Shaping a nanobody against a bacterial acylphosphatase

A tryptophan on one of the strands of an acylphosphatase from a Chloroflexota bacterium was the landmark of the site studied here. It shared that surface with methionine and valine side chains, several charged strand residues and a set of acidic loops.

The target sequence: MANAAGVAGPVSAERLTVRVAGRVQGVGFRWWVRRQADRLGVVGWVMNADDERSIEVVAEGSATALTELEQLLHAGPPGAMVESVEAHRGPPSGEFDRFGIMRP

The starting nanobody: EVQLVESGGGLVQPGRSLTLSCAASGFTVSSYFMGWYRQAPGKQRELVAAIFRGVTFYADSVKGRFTISRDNAKNSIYLQMNSLRPEDTALYYCARKRGLFSTPKHIVWGQGTQVTVSS

Folding the sequences together gives this model.
């Protein structure tokens, strides 16, 4: 059951909800976020927002893992240009068991 | 035709509770991000709460007091509002959204229901 990220289900203390805006759609951002989330042991999802220039991320995990994910989102993958990161913290739902890519 | 019909607004005293309802037709609520917005006099319309599947979001000003929920059998969403304050006074709108942070042009709005909290 354990994977390289060490997540067997939600062991999370927090939820992070993020809007990342800029040149962030069509540049491999969602797949990059999934890879970072898997490495950090966070669960949740990422999707393109309907404004054609932002993505939405919902992540649940330890406070430390979420802080690292948030820092990574400010940088983004090669080819992206991150102009802003709007982040919110809150209690987790506990319903995620993996990190996925969602379509709107 | 897509329609959203809000109900349950009213005049209540501070500290009391109220439940808003939104009945949807023309689409399945479980297939969309749904939300409640509010607009106080002289202010911009603001997101209060949103729901998609099991994920909920709340504005900081209402966390711990308001709860959004969905009843798929009734094709409806609700907003349970506890510990109401005068600053919660606003016209409350049900919304069908395309994401947690949808742009207004892609939101389908209801007509709104008035909530007034006064001593």
């Amino acid at each position: 059951m354990a994977n390289a990220a060490g997540v067997a289900g939600p062991v999370s203390a927090e939820r992070l909800t993020v809007r990342v805006a800029g040149r962030v759609q069509g540049v491999g951002f969602r797949w990059w976020v999934r890879r970072q989330a898997d490495r950090l042991g966070v669960v949740g999802w990422v999707m393109n927002a309907d404004d054609e220039r932002s993505i939405e991320v919902v992540a649940e995990g330890s406070a430390t893992a979420l802080t690292e994910l948030e820092q990574l989102l400010h940088a983004g993958p090669p080819g992206a240009m991150v102009e802003s990161v709007e982040a919110h913290r809150g209690p987790p739902s506990g319903e995620f068991d993996r990190f996925g890519i969602m379509r709107p | 035709e897509v329609q959203l019909v809000e109900s349950g607004g009213g005049l209540v005293q501070p500290g009391r509770s109220l439940t808003l309802s939104c009945a949807a037709s023309g689409f399945t609520v479980s297939s969309y991000f749904m939300g409640w917005y509010r607009q106080a006099p002289g202010k911009q319309r603001e997101l209060v709460a949103a729901i998609f599947r099991g994920v909920t979001f709340y504005a900081d000003s209402v966390k711990g007091r308001f709860t959004i929920s969905r009843d798929n059998a009734k094709n409806s969403i609700y907003l349970q509002m506890n510990s109401l304050r005068p600053e919660d006074t606003a016209l409350y709108y049900c919304a069908r959204k395309r994401g947690l942070f949808s742009t207004p042009k892609h939101i389908v709005w209801g007509q709104g229901t008035q909530v007034t909290v006064s001593s």

All structures and binding changes were computed by a model that predicts and rates each interface, and none was measured. Residues are numbered sequentially along each chain, not by an antibody scheme. Every replacement was made in the binder, and each candidate was built on and compared with the best design so far.

The first candidate, T103S+H106K, was predicted to reduce affinity relative to the starting design. Both positions lay in CDR3, where T103 had rested against target D51, and H106 had touched and hydrogen bonded to target D50. Lysine might seem a natural partner for this acidic loop, but the candidate could not be placed reliably on the target, and neither replacement could be blamed separately.

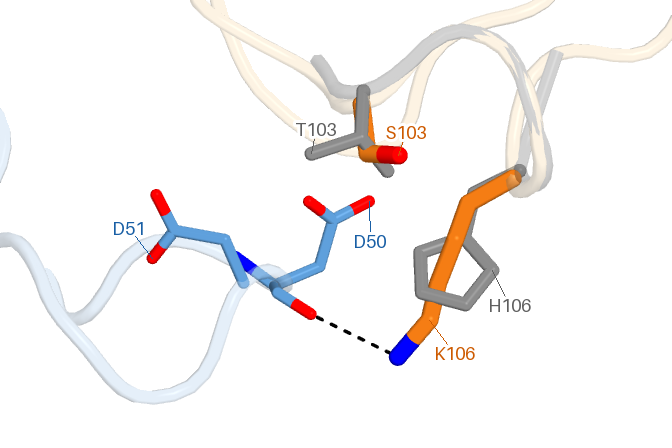
T103S+H106K beside target D50 and D51, with old side chains in gray, new ones in orange and target residues in blue. In every panel, a dashed line is a polar contact in that particular model; the description keeps to bonds found in a majority of the models.

For G54E, the computed binding outcome was a wash. The CDR2 glycine had made a backbone hydrogen bond to target E95. Glutamate kept that bond and added packing against E95, but also brought like charges together. The two effects may have cancelled, and glycine was retained.

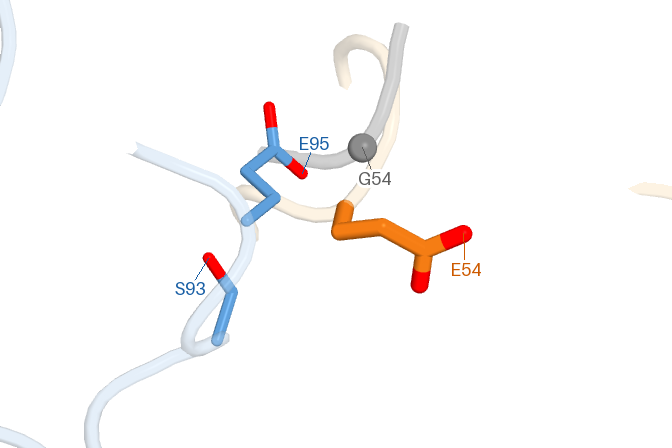
G54E with target S93 and E95.

The V55N+F101N change hurt predicted binding. V55 in CDR2 had nestled against target R15, V58 and F96. F101 in CDR3 had lain across target T17, R19, E56 and H88, with a backbone hydrogen bond to that glutamate. No dependable complex emerged with the asparagines, plausibly because small polar amides were poor substitutes for nonpolar surface at one or both positions.

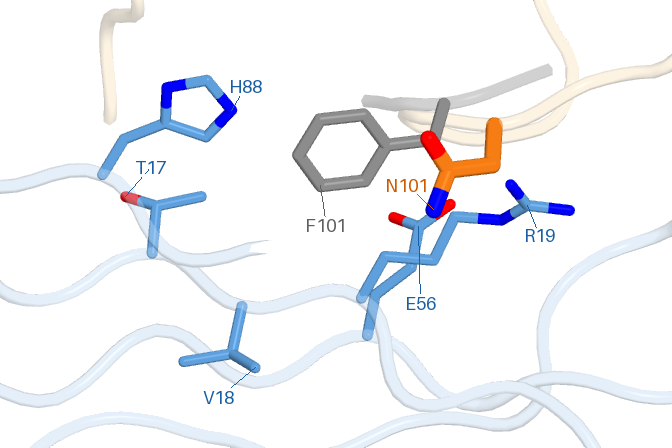
F101N laid onto the earlier design's pose, with target T17, V18, R19, E56 and H88.

After F33H+T56Q, the binder was expected to bind more loosely. F33 in CDR1 had leaned on the target's landmark tryptophan, W45, and on its M47, while T56 in CDR2 had made a backbone hydrogen bond to target R15. The new binding geometry was uncertain. A smaller, more polar ring may have suited the hydrophobic patch less well, although the glutamine could also have contributed.

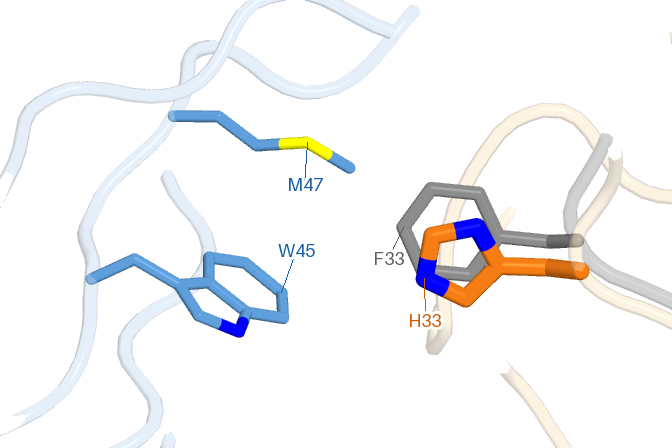
F33H with target W45 and M47.

F101E+H106N, compared with the best design so far, was predicted to lower affinity. It removed both the phenyl ring that covered the target's strands and the histidine that bonded to target D50, and no clear binding mode remained. Glutamate at 101 could have been repelled by target E56 and E86, but its effect was not separated from that of the asparagine.

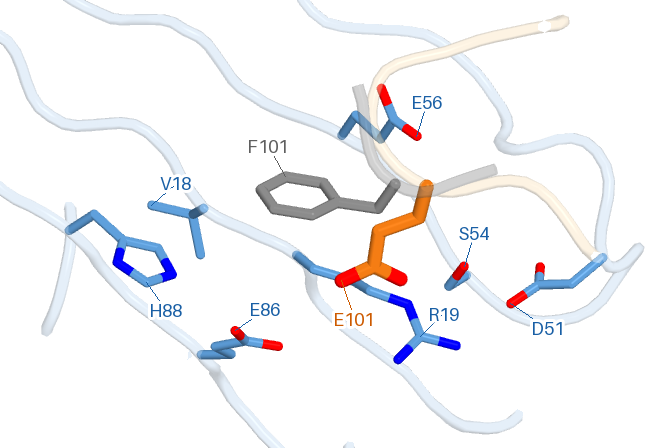
F101E laid onto the earlier design's pose, among target residues including R19, E56, E86 and H88.

The modelled outcome for F33P was a loss of binding strength. This single replacement took away the ring that had met target W45 and M47, and the complex was no longer predicted with confidence. Lost hydrophobic packing would fit both this result and the earlier one involving histidine, though proline may also have distorted the backbone.

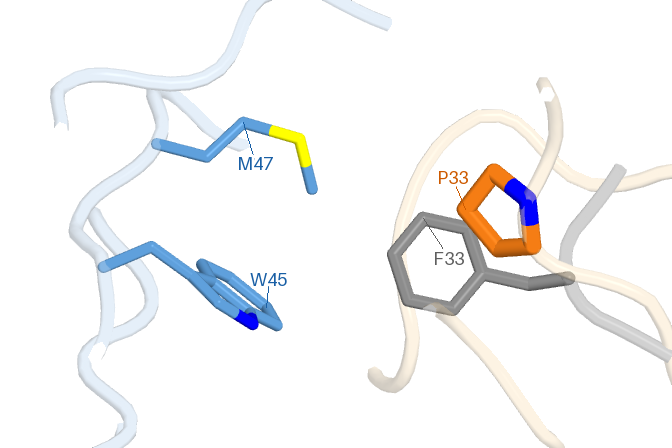
F33P with target W45 and M47.

The T103K change weakened computed binding. Threonine had sat against target D51, whereas the lysine variant had no trustworthy placement. Its length may have been hard to accommodate. Whatever the cause, offering a positive charge to an acidic loop was not enough, and the starting design remained the best so far.

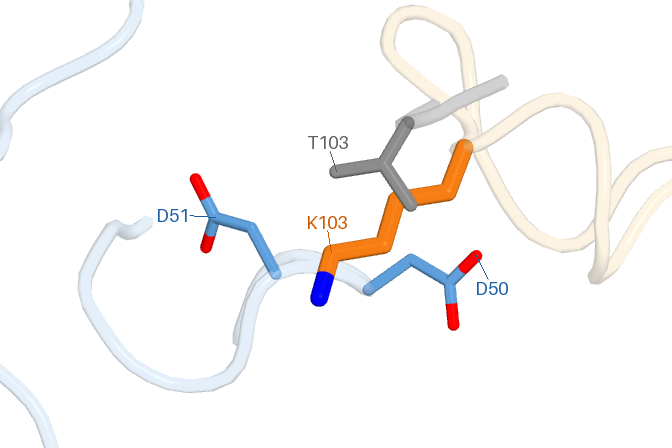
T103K with target D50 and D51.

After T56E+F101W, the binder was predicted to bind tighter, and both replacements were carried forward. The new glutamate preserved the backbone hydrogen bond to target R15. Tryptophan kept the phenylalanine's packing and backbone bond and also reached target V18 and E86. A broad ring can lie over the carbon-rich portions of even charged side chains, so wider coverage was a plausible explanation, although the glutamate may have shared the credit.

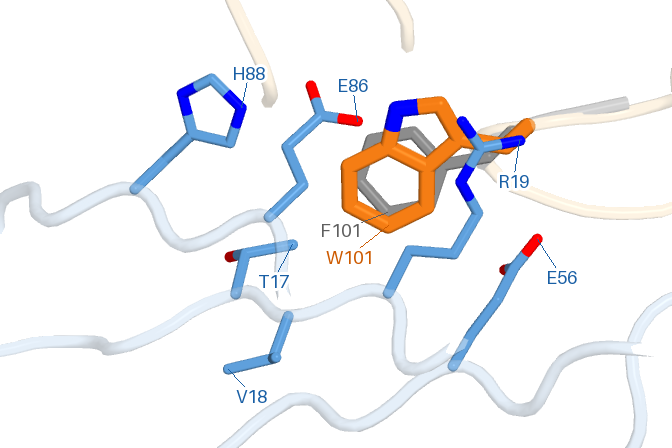
F101W with target T17, V18, R19, E56, E86 and H88.

W101F+T103S, set against this new best design, was predicted to reduce affinity. Phenylalanine held on to target T17, R19 and E56 but gave up V18, E86 and H88. Serine kept the backbone hydrogen bond that T103 now made to target D50, yet lost the packing on target D51. Both smaller side chains covered less of the target, and either could have caused the decline.

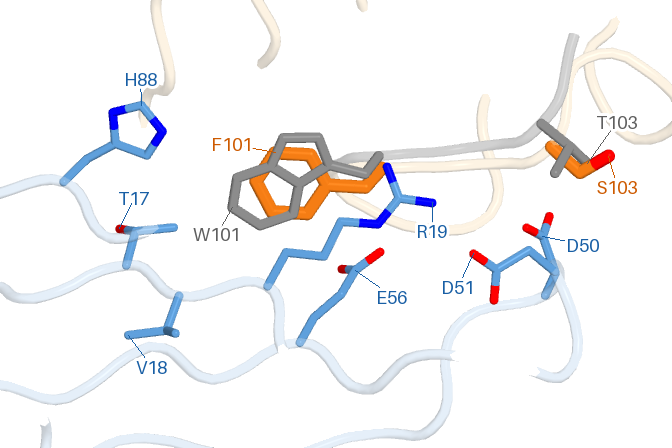
W101F+T103S with target T17, V18, R19, D50, D51, E56 and H88.

For H106P, the predicted binding outcome was a large loss. Histidine had both pressed against target D50 and hydrogen bonded to it, and with proline the model found no convincing complex. Proline cannot donate a hydrogen bond and restricts the backbone, so it may have cost both the contact and the shape of CDR3.

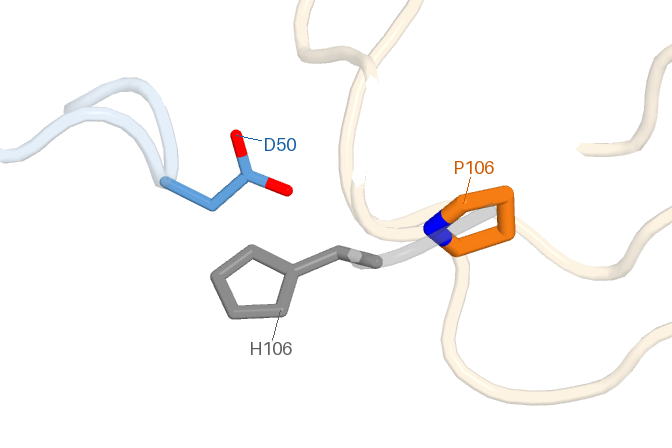
H106P with target D50.

The R98Y+W101D change badly hurt modelled binding. R98 in CDR3 had lain against target D50, and W101 had spread across the strands. The candidate, whose position on the target was unresolved, lost a positive charge near one acidic patch and gained a short negative side chain near another. Poorer charge matching and lost packing were both reasonable suspects.

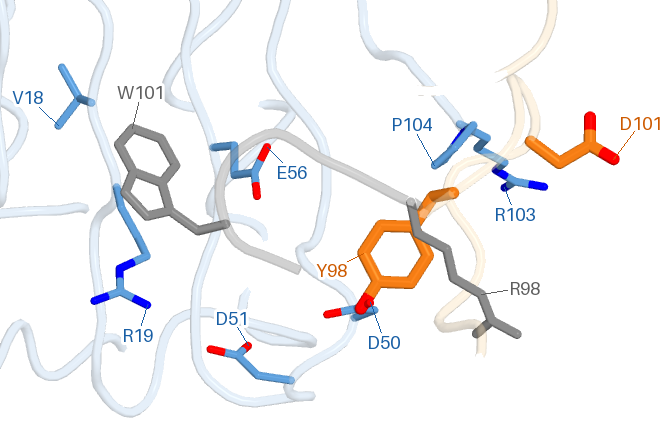
R98Y+W101D laid onto the earlier design's pose, among target residues including V18, R19, D50, D51 and E56.

After L100R+S102H, the binder was expected to bind far more loosely. These positions flanked W101: L100 had made a backbone hydrogen bond to target E56, and S102 had only grazed target D50. Larger side chains may have unsettled this stretch of CDR3, but there was no reliable structure against which to check that idea.

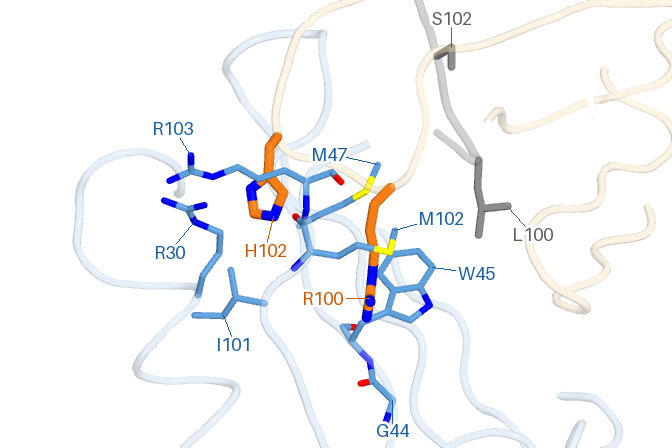
L100R+S102H laid onto the earlier design's pose, among target residues including R30, W45, M47 and M102.

R53K+L100Q, compared with the best design so far, was predicted to reduce affinity sharply. R53 in CDR2 had merely brushed target E95, and L100 had bonded through the backbone, so the old contacts did little to explain the loss, and new ones could not be assigned. Since both candidates lacking L100 fared very poorly, leucine may have supported the loop, although it was never replaced alone.

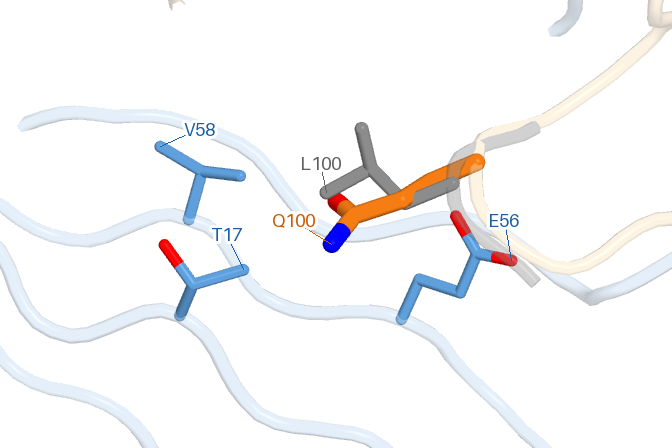
L100Q laid onto the earlier design's pose, with target T17, E56 and V58.

The computed binding outcome for F52G+H106K was a gain, and this pair was also carried forward. F52 in CDR2 had touched target M102, whereas glycine made no lasting contact. Its neighbour R53, however, now packed against target W45 and M102 and formed a backbone hydrogen bond to W45. In CDR3, lysine stayed against target D50, as histidine had, but hydrogen bonded to its backbone. In exchange, binder F33 lost a contact with target M102, binder G54 its bond to target E95, and binder T103 its packing on target D51.

Removing the ring may have let CDR2 settle differently, though the two replacements were not isolated. H106K had also appeared in the unsuccessful first candidate, a reminder that a losing pair does not condemn each of its members.

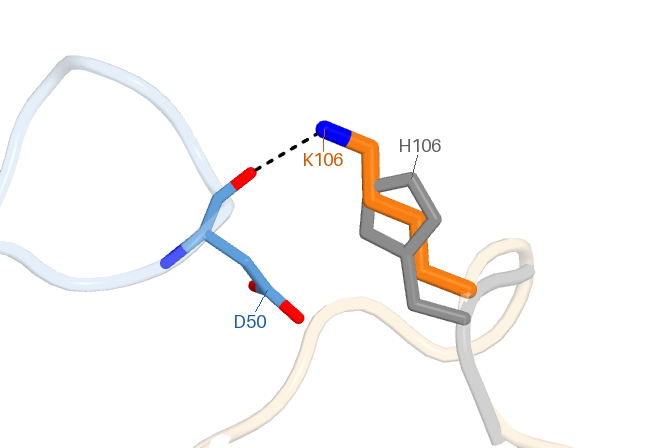
H106K with target D50.

The W101F+T103S change, repeated on this new background, hurt predicted binding. Phenylalanine again failed to reach target V18, E86 and H88. Serine retained the backbone hydrogen bond to target D50 but lacked the side-chain bond that threonine had made there. The recurring loss of coverage supported a preference for tryptophan, with the caveat that serine accompanied it both times.

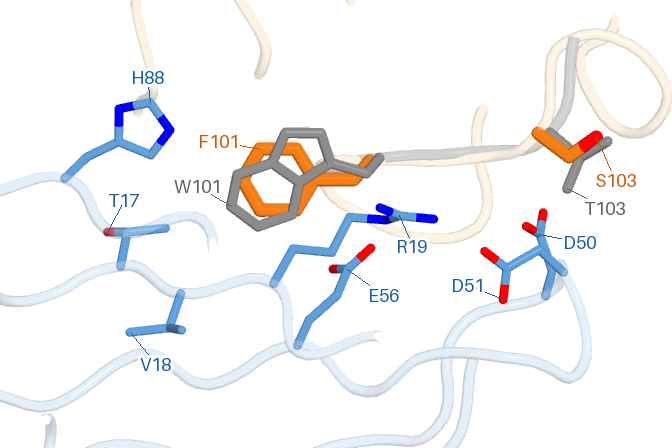
W101F+T103S beside target T17, V18, R19, D50, D51, E56 and H88.

After S102Y+K106H, the binder was modelled as binding more loosely. Tyrosine found no stable partner where serine had skimmed target D50. Histidine hydrogen bonded to D50, but without lysine's packing or its bond to the target backbone. Binder T103 traded its hydrogen bonds to D50 for packing on target D50 and D51, and framework K63 lost its bond to the backbone of target R89. A new hydrogen bond from W101 to target E86 apparently did not compensate.

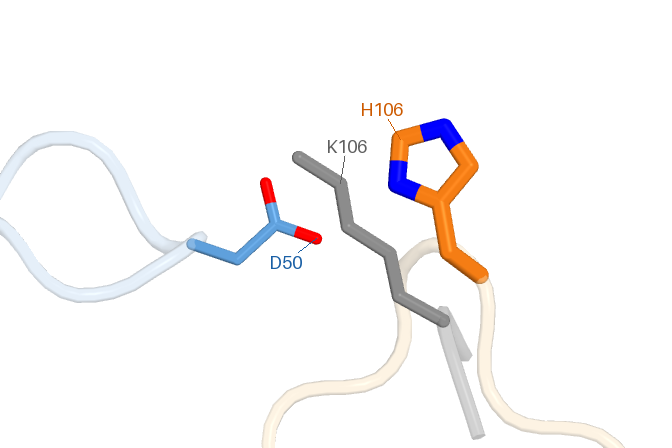
K106H with target D50.

T103D, compared with the best design so far, was predicted to enhance affinity, and it was kept. Aspartate preserved the backbone hydrogen bond to target D50, lost threonine's side-chain bond, and put a negative charge near an acidic loop. The gain belonged to this replacement alone, yet the contacts did not explain it. An effect on the conformation of CDR3 was one possibility.

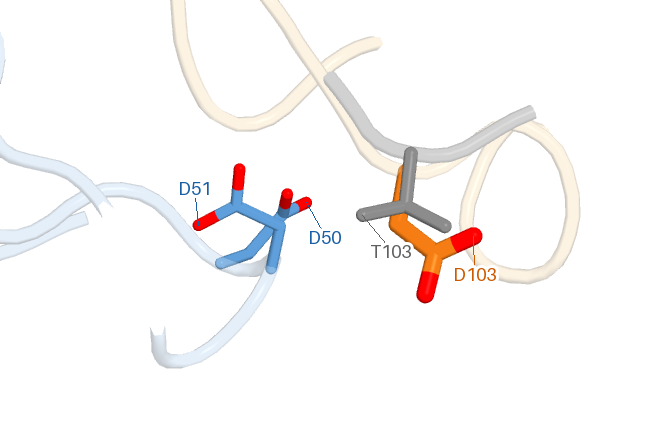
T103D with target D50 and D51.

The best design overall thus carried F52G+T56E+F101W+T103D+H106K. Its predicted binding was far better than that of the starting nanobody, and its interface was modelled with confidence.

The final sequence: EVQLVESGGGLVQPGRSLTLSCAASGFTVSSYFMGWYRQAPGKQRELVAAIGRGVEFYADSVKGRFTISRDNAKNSIYLQMNSLRPEDTALYYCARKRGLWSDPKKIVWGQGTQVTVSS

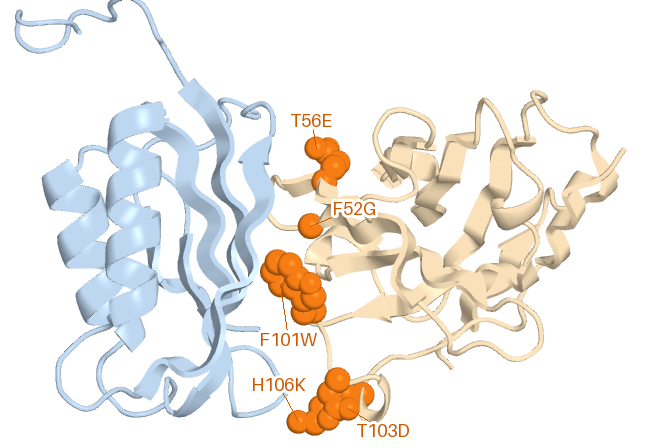
The whole final complex, with the target in pale blue, the binder in pale orange and side chains that differ from the start as orange spheres.

Taken together, the predictions favored a binder that covered the target's strands with aromatic and nonpolar side chains. Tryptophan at 101 spanned target T17, V18, R19, E56, E86 and H88, and phenylalanine at 33 met target W45 and M47. In CDR2, V55 lay against target R15, W45 and V58, and F57 against target T17 and H88, while glycine at 52 accompanied an R53 that reached target W45, M102 and the backbone of R103. Backbone hydrogen bonds from G54 to target R15 and from L100 and W101 to target E56 complemented this packing. At target D50, the favored arrangement was arginine at binder position 98, lysine at 106 and aspartate at 103.

The clearest things to avoid, each tested alone, were proline at 33 or 106 and lysine at 103. Paired replacements also argued, less directly, against small polar or acidic residues at 101, bulky rings at 102 and the removal of L100. Charge by itself was a poor guide, since beside the target's acidic loop the predictions preferred aspartate at 103 and penalized lysine.